# Mutating an antibody Fv against a nuclear transport factor 2 family protein

Target, a nuclear transport factor 2 family protein from Pseudomonadota: MSNTTTAVDLLRRSLDRFLAKDMKGWTDLCAEDIVAEFPFAPPGSPTRIEGRPALYDYLRNYPEAIDIRSLPTLRAYCTEDPNVAIAEWSASGLVVSNGNPYDMSYATFVTFRDGLIVNYREYWNPQVFLKAMGAAGF

Starting Fv, with heavy chain (HC) and light chain (LC) each numbered sequentially: VH: EVQLVQSGAEVKKPGASVKVSCKASGYLSWFAIIHWVRQAPGQGLEWIGGILYGFDMAVYRRKFQGRVTMTADTSTSTVYMELSSLRSEDTAVYYCARRLRAFRFGVWGQGTLVTVSS VL: DVQVTQSPSSLSASVGDRVTITCRSSQSIYNENLGYLFSWYLHKPGKAPQLLIYEASKRASGVPDRFSGSGSGTDFTLTISSLQPEDFATYYCMQAGSSTSTFGQGTKVEIK

The two are predicted to dock like this:
């Protein structure tokens, strides 16, 4: 019998949990030795996080800062490696502290091993983030 | 719940700088926002600026632009506010405050008295 | 910068009195999801400020029912329905904005 769970299925599941603000559930999709990468993260913030506990500690308060309300677009791609999926997706919501709209586009590369995410690399525009968080109204 | 503990009182001469620390007990989210507010004797509360803890980003009230710098040290869960070119008018109690959801300044440090005198 | 005018600058009152404090902002700032970005604080000498009201009308955790906030547009009010001995303090409104946060000048509530 074939296993129908794909890298794209895991990626979609991760986005569902992100939208639900379930950061513990999001990291439960990850291997204990997960490596998360944010190559465009602004100065002073991590571009690489190793291990599921550290990743959860980074993410657990994200919903208190950014209230994501919808994921308007998602375009997912299978690759020649069945363990690798790619997505172009967007999120829309607001910055909780100042009420500014938050509209971000992402490119995300996911590698999984044994049904768990082992590498997660996510590109996002730091200028958009910093502008949304800007001013005294953070 | 995170508590904010500030450094002790400072006495400075005009023209000097002061650097006040604000240390969080326990873990502070990368997305935490720490604001600084002061009160001079006989005056009201005055917002100085704020820093997004995990990012290289601070915003300052225009009055303080050029004299204030806010930084973070994530290894010690500490933010700093440095005010330069001090004047006697800068004598005040300086508070750090963490903004919670919905613009709630619900967690405040105990305050740091900075006295500027000749 | 948004300017916020608070009145009165001081008032004298007795325990049991109803107290009303007003603030007017130079701009109306409304967020579809958070409402008016307007809050009220209590401050006593030697203590850190204490949040009373956020989003114009919501009481912070642990704040007694005698404190209420109201208002819309540019005009906002804090009401203390029956003043208690612990309520003698200075009260500040604050407008959060797109670029700055601004406190009102304060209202000192003194015992008559």
């Amino acid at each position: 019998m074939s296993n129908t769970t794909t890298a794209v299925d895991l990626l979609r599941r991760s986005l569902d949990r992100f939208l639900a603000k379930d950061m513990k559930g999001w990291t439960d999709l990850c291997a204990e030795d997960i490596v998360a990468e944010f190559p465009f993260a602004p100065p002073g913030s991590p571009t690489r996080i190793e291990g599921r506990p550290a990743l959860y500690d980074y993410l657990r308060n994200y919903p208190e800062a950014i209230d994501i309300r919808s994921l308007p677009t998602l375009r997912a791609y299978c690759t020649e490696d069945p363990n690798v999926a790619i997505a172009e997706w967007s999120a829309s919501g607001l910055v909780v502290s100042n009420g500014n709209p938050y509209d971000m586009s992402y490119a995300t590369f996911v590698t999984f091993r044994d049904g768990l995410i082992v590498n997660y690399r996510e590109y996002w525009n730091p200028q958009v983030f910093l502008k949304a968080m800007g001013a005294a109204g953070f | 719940e995170v508590q904010l503990v500030q450094s002790g009182a400072e006495v400075k001469k005009p023209g000097a700088s002061v650097k006040v620390s604000c240390k969080a007990s326990g873990y502070l989210s990368w997305f935490a926002i720490i604001h600084w507010v002061r009160q001079a004797p006989g005056q009201g509360l005055e917002w100085i600026g704020g820093i997004l803890y995990g990012f290289d980003m601070a915003v300052y009230r225009r009055k303080f632009q050029g004299r204030v710098t806010m930084t973070a040290d994530t290894s010690t869960s500490t933010v700093y506010m440095e005010l330069s070119s001090l004047r006697s008018e800068d004598t005040a109690v300086y508070y750090c405050a963490r903004r919670l959801r919905a613009f709630r300044f619900g967690v405040w440090g105990q305050g740091t008295l900075v006295t500027v005198s000749s | 910068d948004v300017q916020v005018t608070q009145s009165p600058s001081s008032l004298s009152a007795s325990v049991g009195d109803r107290v009303t404090i007003t603030c007017r902002s130079s701009q109306s700032i409304y967020n579809e999801n958070l409402g008016y970005l307007f809050s009220w604080y209590l401050h006593k000498p030697g203590k850190a400020p204490q949040l009373l009201i956020y989003e114009a009308s919501k009481r912070a955790s642990g704040v007694p029912d005698r404190f209420s906030g109201s208002g819309s547009g540019t005009d906002f009010t804090l009401t203390i329905s029956s003043l208690q001995p612990e309520d003698f303090a200075t009260y500040y409104c604050m407008q959060a904005g797109s670029s700055t946060s601004t406190f009102g000048q304060g209202t000192k509530v003194e015992i008559k």

Every structure and every verdict on binding here was computed, not measured.

## HC Tyr27His/Gly54Ile

This mutant changed Tyr27 in CDR-H1 and Gly54 in CDR-H2, whose contacts were unknown because the starting design could not be placed reliably on the target. The predicted interaction with the target suffered, and the start remained the running best.

The mutant could not be placed either, so no contacts explained the loss, and neither mutation could be singled out.

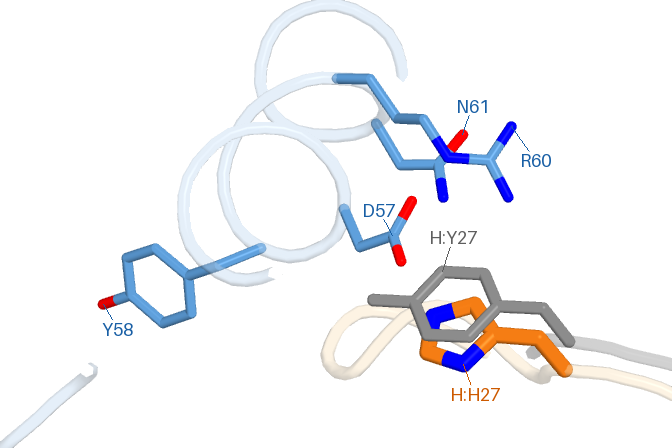
HC Tyr27His near target Asp57, Tyr58, Arg60 and Asn61, with the old side chain gray, the new one orange and target residues blue. These views use one predicted model apiece and draw its polar contacts as dashes; only those that persist from model to model count as bonds in the text.

## HC Ile51Val

This mutation shortened Ile51 in CDR-H2, whose contacts were also unknown. In simulations of the complex, the mutant was predicted to bind about as favorably as the running best, and it was not kept.

Its position remained uncertain, but the modest change in a hydrophobic side chain seemed tolerated.

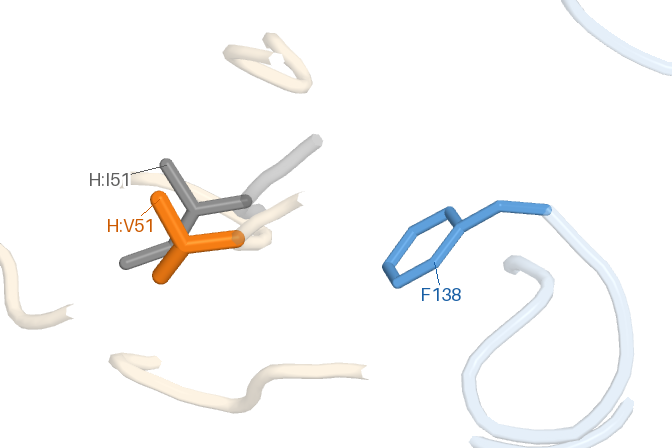
HC Ile51Val with target Phe138.

## HC Phe31Met

In CDR-H1, flexible methionine replaced an aromatic ring with no established target partners. The prediction was that this did essentially nothing to binding, so the start was retained.

No dependable contacts emerged. Methionine may have preserved enough hydrophobic character to stand in for phenylalanine.

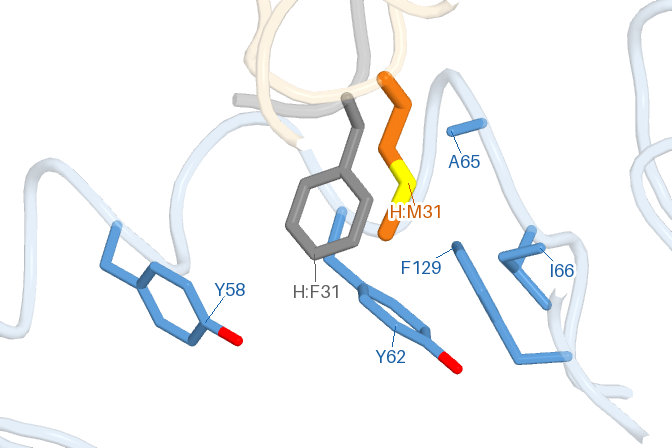
HC Phe31Met among target Tyr58, Tyr62, Ala65, Ile66 and Phe129.

## HC Tyr27Gln

HC Tyr27, still without assignable contacts, was changed alone to glutamine. Next to the running best, the mutant was predicted to bind about equally well, and it was set aside.

The complex was again unresolved. The aromatic ring appeared dispensable, at least in this background.

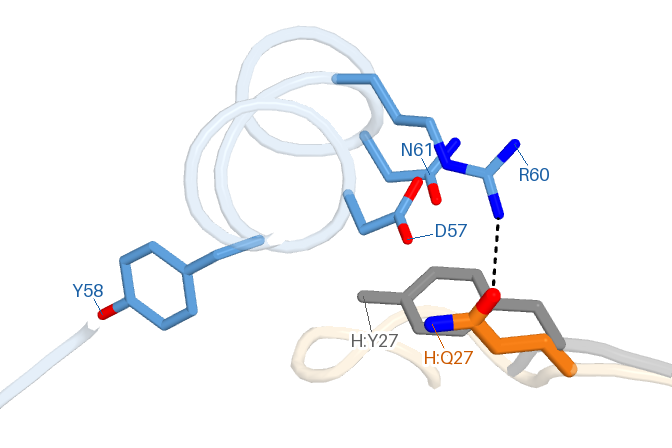
HC Tyr27Gln near target Asp57, Tyr58, Arg60 and Asn61.

## HC Val59Tyr

Tyrosine replaced the small, branched Val59 in CDR-H2, whose partners were undetermined. For this mutant, the modelled association was favored over the running best, and Tyr59 was carried forward.

The Fv now adopted a credible pose, with HC Tyr59 against target Phe138. Contact between the two aromatic residues may have helped settle it.

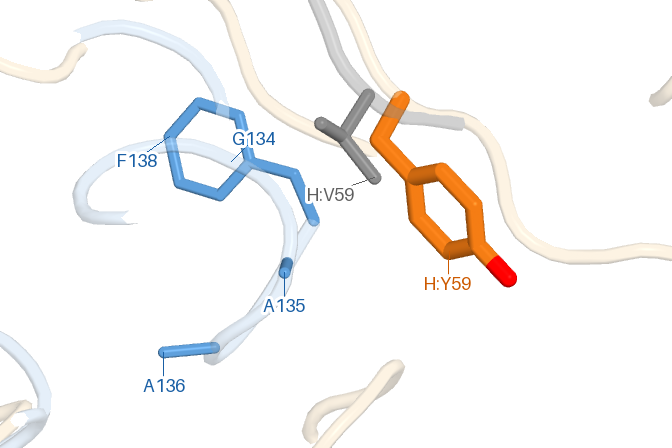
HC Val59Tyr beside target Gly134, Ala135, Ala136 and Phe138.

## LC Leu34Gln/Ser98Ile

Leu34 in CDR-L1 lay against target loop residues Asn98 and Gly99, while Ser98 in CDR-L3 shared a backbone-to-backbone hydrogen bond with target Gly137. With both mutated, the predicted interaction suffered greatly, and the pair was discarded.

The mutant had no trustworthy pose. Polar glutamine may have replaced leucine's packing poorly, or branched isoleucine may have crowded CDR-L3; the effects were not separated.

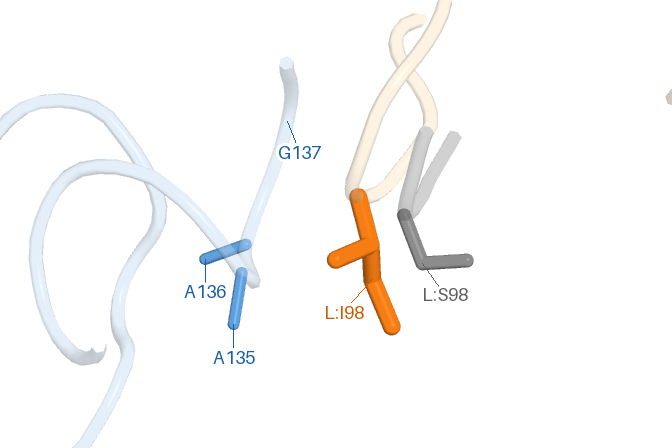
LC Ser98Ile, overlaid on the earlier design's pose, with target Ala135, Ala136 and Gly137.

## HC Asp56Arg

This mutation reversed the charge of Asp56 in CDR-H2, which only grazed target Pro43. In simulations, the mutant was predicted to bind less favorably than the running best, and it was dropped.

Its contacts could not be read with confidence. A long, positive side chain may have been hard to accommodate beside this target loop.

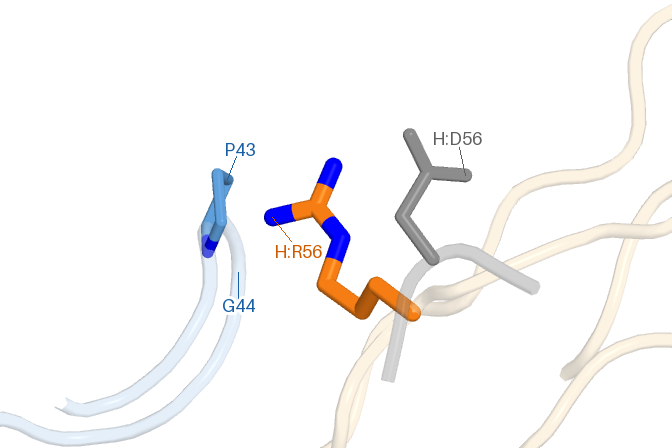
HC Asp56Arg beside target Pro43 and Gly44.

## HC Tyr27Met/Phe55Arg

In the running best, HC Tyr27 hydrogen-bonded to the backbone of target Asp57 and rested against helix residues Asp57, Arg60 and Asn61. Phe55 in CDR-H2 contacted target Pro42, Ser45 and Phe129. The prediction for the double mutant was sharply reduced binding, and it was not kept.

No reliable pose remained. Because glutamine had been tolerated at HC position 27, the likelier cause was a charge in HC Phe55's largely nonpolar surroundings. That tolerance came from a different background, however, and Phe55Arg was never tested alone.

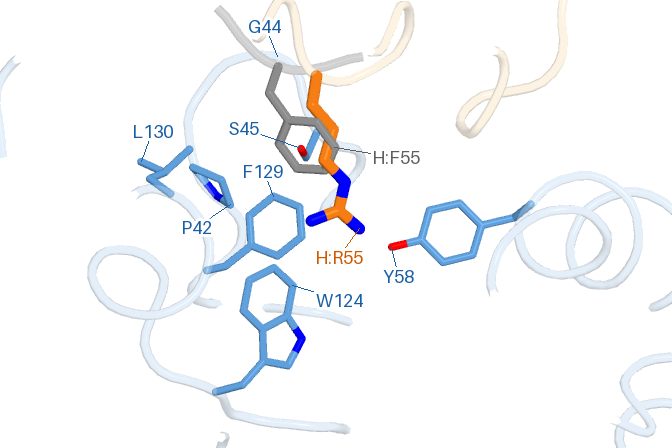
HC Phe55Arg with target residues including Pro42, Ser45, Trp124 and Phe129.

## HC Leu100Gly

This mutation removed the side chain of Leu100 in CDR-H3, a residue that just brushed target Ser97. Next to the running best, the mutant was predicted to bind far better, and Gly100 joined Tyr59.

Glycine made equally slight contact, but new interactions appeared elsewhere. HC Leu52 met target Phe129, HC Tyr59 met target Ala135, and HC Arg99 hydrogen-bonded to the backbone of target Met133. Less bulk or more backbone freedom probably let the surrounding loops seat more closely.

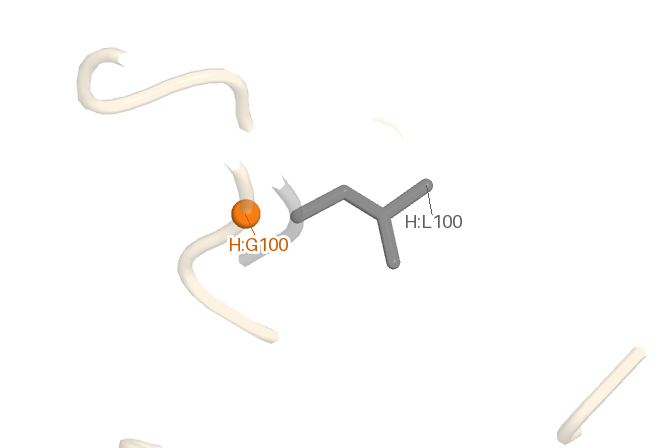
HC Leu100Gly, with no target residue near enough to be drawn.

## HC Trp30Tyr/Tyr59Val

Trp30 in CDR-H1, which touched target Pro46 and Tyr58, became tyrosine. HC Tyr59, by then against target Gly134 and Ala135, returned to valine. The computed association was favored over the running best, and both mutations were carried forward.

HC Tyr30 kept the same partners, and HC Val59 contacted target Ala135 and Ala136. The smaller ring may have fitted better at position 30, and Tyr59's earlier advantage may have faded once Gly100 was present. Neither mutation could be credited alone.

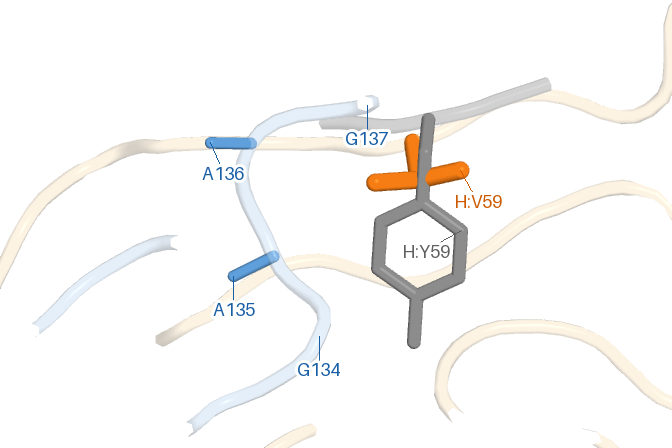
HC Tyr59Val beside target Gly134, Ala135, Ala136 and Gly137.

## HC Phe31Arg

Arginine replaced HC Phe31, which nestled against target helix residues Tyr62, Ala65 and Phe129. The predicted interaction suffered severely, so phenylalanine stayed.

Arginine reached the same residues, but the interface shifted. HC Ile33 and Leu52 gained target Phe138, and HC Gly54 gained a backbone hydrogen bond with target Ser45. Meanwhile, HC Leu52 and Val59 lost target Ala135, and HC Arg99 lost its bond to target Met133. Burying a charge in this hydrophobic patch was probably costly, consistent with the earlier tolerance of nonpolar methionine.

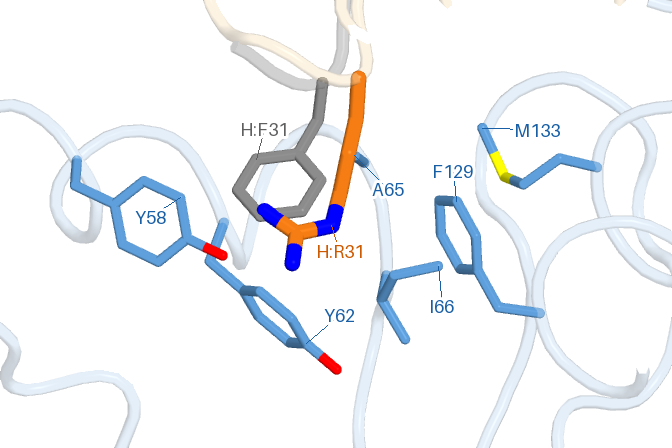
HC Phe31Arg among target Tyr58, Tyr62, Ala65, Ile66, Phe129 and Met133.

## HC Ile33Trp/Met57Thr

Ile33 in CDR-H1 scarcely reached target Ser97 and Met133, while Met57 in CDR-H2 leaned on target Leu130. In simulations, the double mutant was predicted to bind more favorably than the running best, and it took that design's place.

HC Trp33 covered target Met133, Gly134 and Ala135 and hydrogen-bonded to the Met133 backbone. HC Thr57 kept Leu130 and added Ala135. Elsewhere, HC Phe31 reached target Tyr58, and new hydrogen bonds joined LC Asn33 to target Arg69 and LC Ser99 to the target Gly134 backbone. In exchange, HC Leu52 lost target Ala135, and target Asn98 lost its packing with HC Phe103 and its backbone bond to LC Asn31.

Tryptophan plausibly filled unused space while supplying a hydrogen-bond donor, though threonine's share was not isolated.

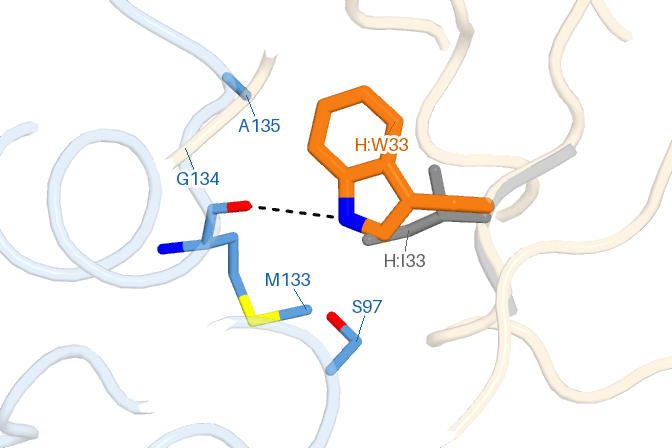
HC Ile33Trp with target Ser97, Met133, Gly134 and Ala135.

## HC Tyr30His/Phe31Tyr

HC Tyr30 touched target Pro46 and Tyr58, and HC Phe31 touched target Tyr58, Tyr62, Ala65 and Phe129. The prediction for changing both was much weaker binding, and the running best stood.

His30 lost Pro46, and Tyr31 lost Tyr58. HC Leu52 and Thr57 also parted from target Phe129 and Leu130, respectively. LC Asn33 traded its bond to target Arg69 for one to the Gly99 backbone, and HC Gly54 gained a backbone bond with target Ser45. The more polar rings probably suited this hydrophobic surface poorly, although either could have dominated.

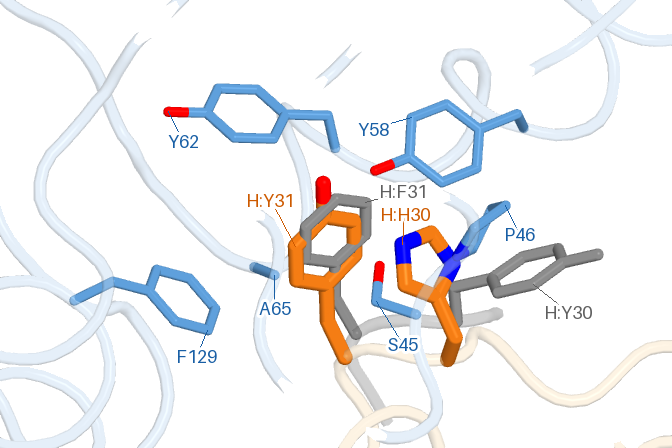
HC Tyr30His/Phe31Tyr with target Ser45, Pro46, Tyr58, Tyr62, Ala65 and Phe129.

## LC Asn31Leu/Ser98Met

Asn31 in CDR-L1 touched target Gly99 and hydrogen-bonded to its backbone, while the backbone of LC Ser98 bonded to target Asn98. Next to the running best, the mutant was predicted to bind far worse, and it was rejected.

It could not be positioned reliably. Leucine lacks asparagine's hydrogen-bonding amide, and methionine may have crowded CDR-L3, but LC Ser98 was only ever enlarged alongside another mutation.

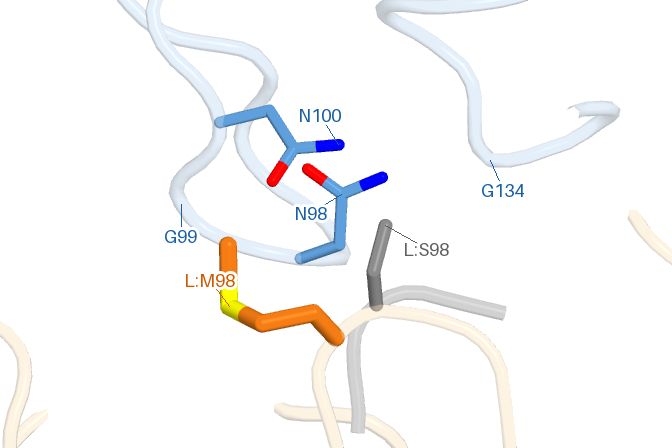
LC Ser98Met near target Asn98, Gly99, Asn100 and Gly134.

## What this target wants from a binder

The overall best design carried HC Trp30Tyr/Ile33Trp/Met57Thr/Leu100Gly. It had a confidently modelled interface and was predicted to bind far better than the start.

Its sequence: VH: EVQLVQSGAEVKKPGASVKVSCKASGYLSYFAWIHWVRQAPGQGLEWIGGILYGFDTAVYRRKFQGRVTMTADTSTSTVYMELSSLRSEDTAVYYCARRGRAFRFGVWGQGTLVTVSS VL: DVQVTQSPSSLSASVGDRVTITCRSSQSIYNENLGYLFSWYLHKPGKAPQLLIYEASKRASGVPDRFSGSGSGTDFTLTISSLQPEDFATYYCMQAGSSTSTFGQGTKVEIK

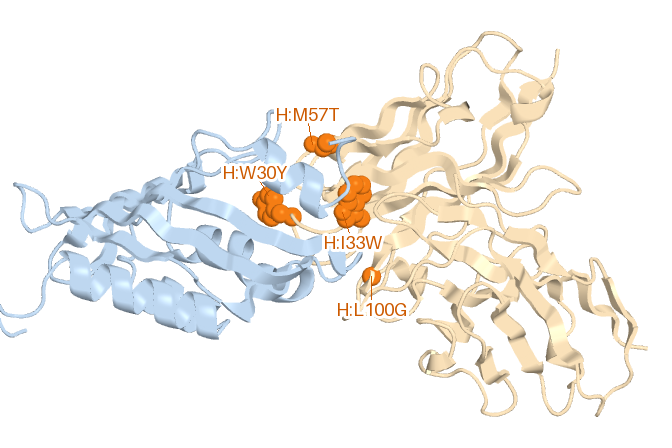
The whole final complex, with the target pale blue, the binder pale orange and side chains that differ from the start as orange spheres.

The predictions favored an aromatic, hydrophobic core: HC Tyr30 on target Pro46 and Tyr58, HC Phe31 on target Tyr58, Tyr62, Ala65 and Phe129, and HC Leu52 and Phe55 also meeting Phe129. Along target Leu130 to Ala135, they favored a large hydrogen-bonding ring at HC position 33 paired with a small threonine at 57. Glycine was preferred to leucine at HC position 100, apparently because it helped other residues engage.

Around target Val96 to Gly99, the preferred model relied on hydrogen bonds from HC Arg99, LC Asn31 and the backbones of HC Ala102, HC Phe103 and LC Ser98, with nonpolar packing from LC Leu34.

The predictions disfavored arginine at HC position 31 or 56. With less certainty, because the mutations came in pairs, they also argued against arginine at HC 55, more polar rings at HC 30 and 31, swapping the polarity of LC Asn31 or Leu34, and bulk at LC 98.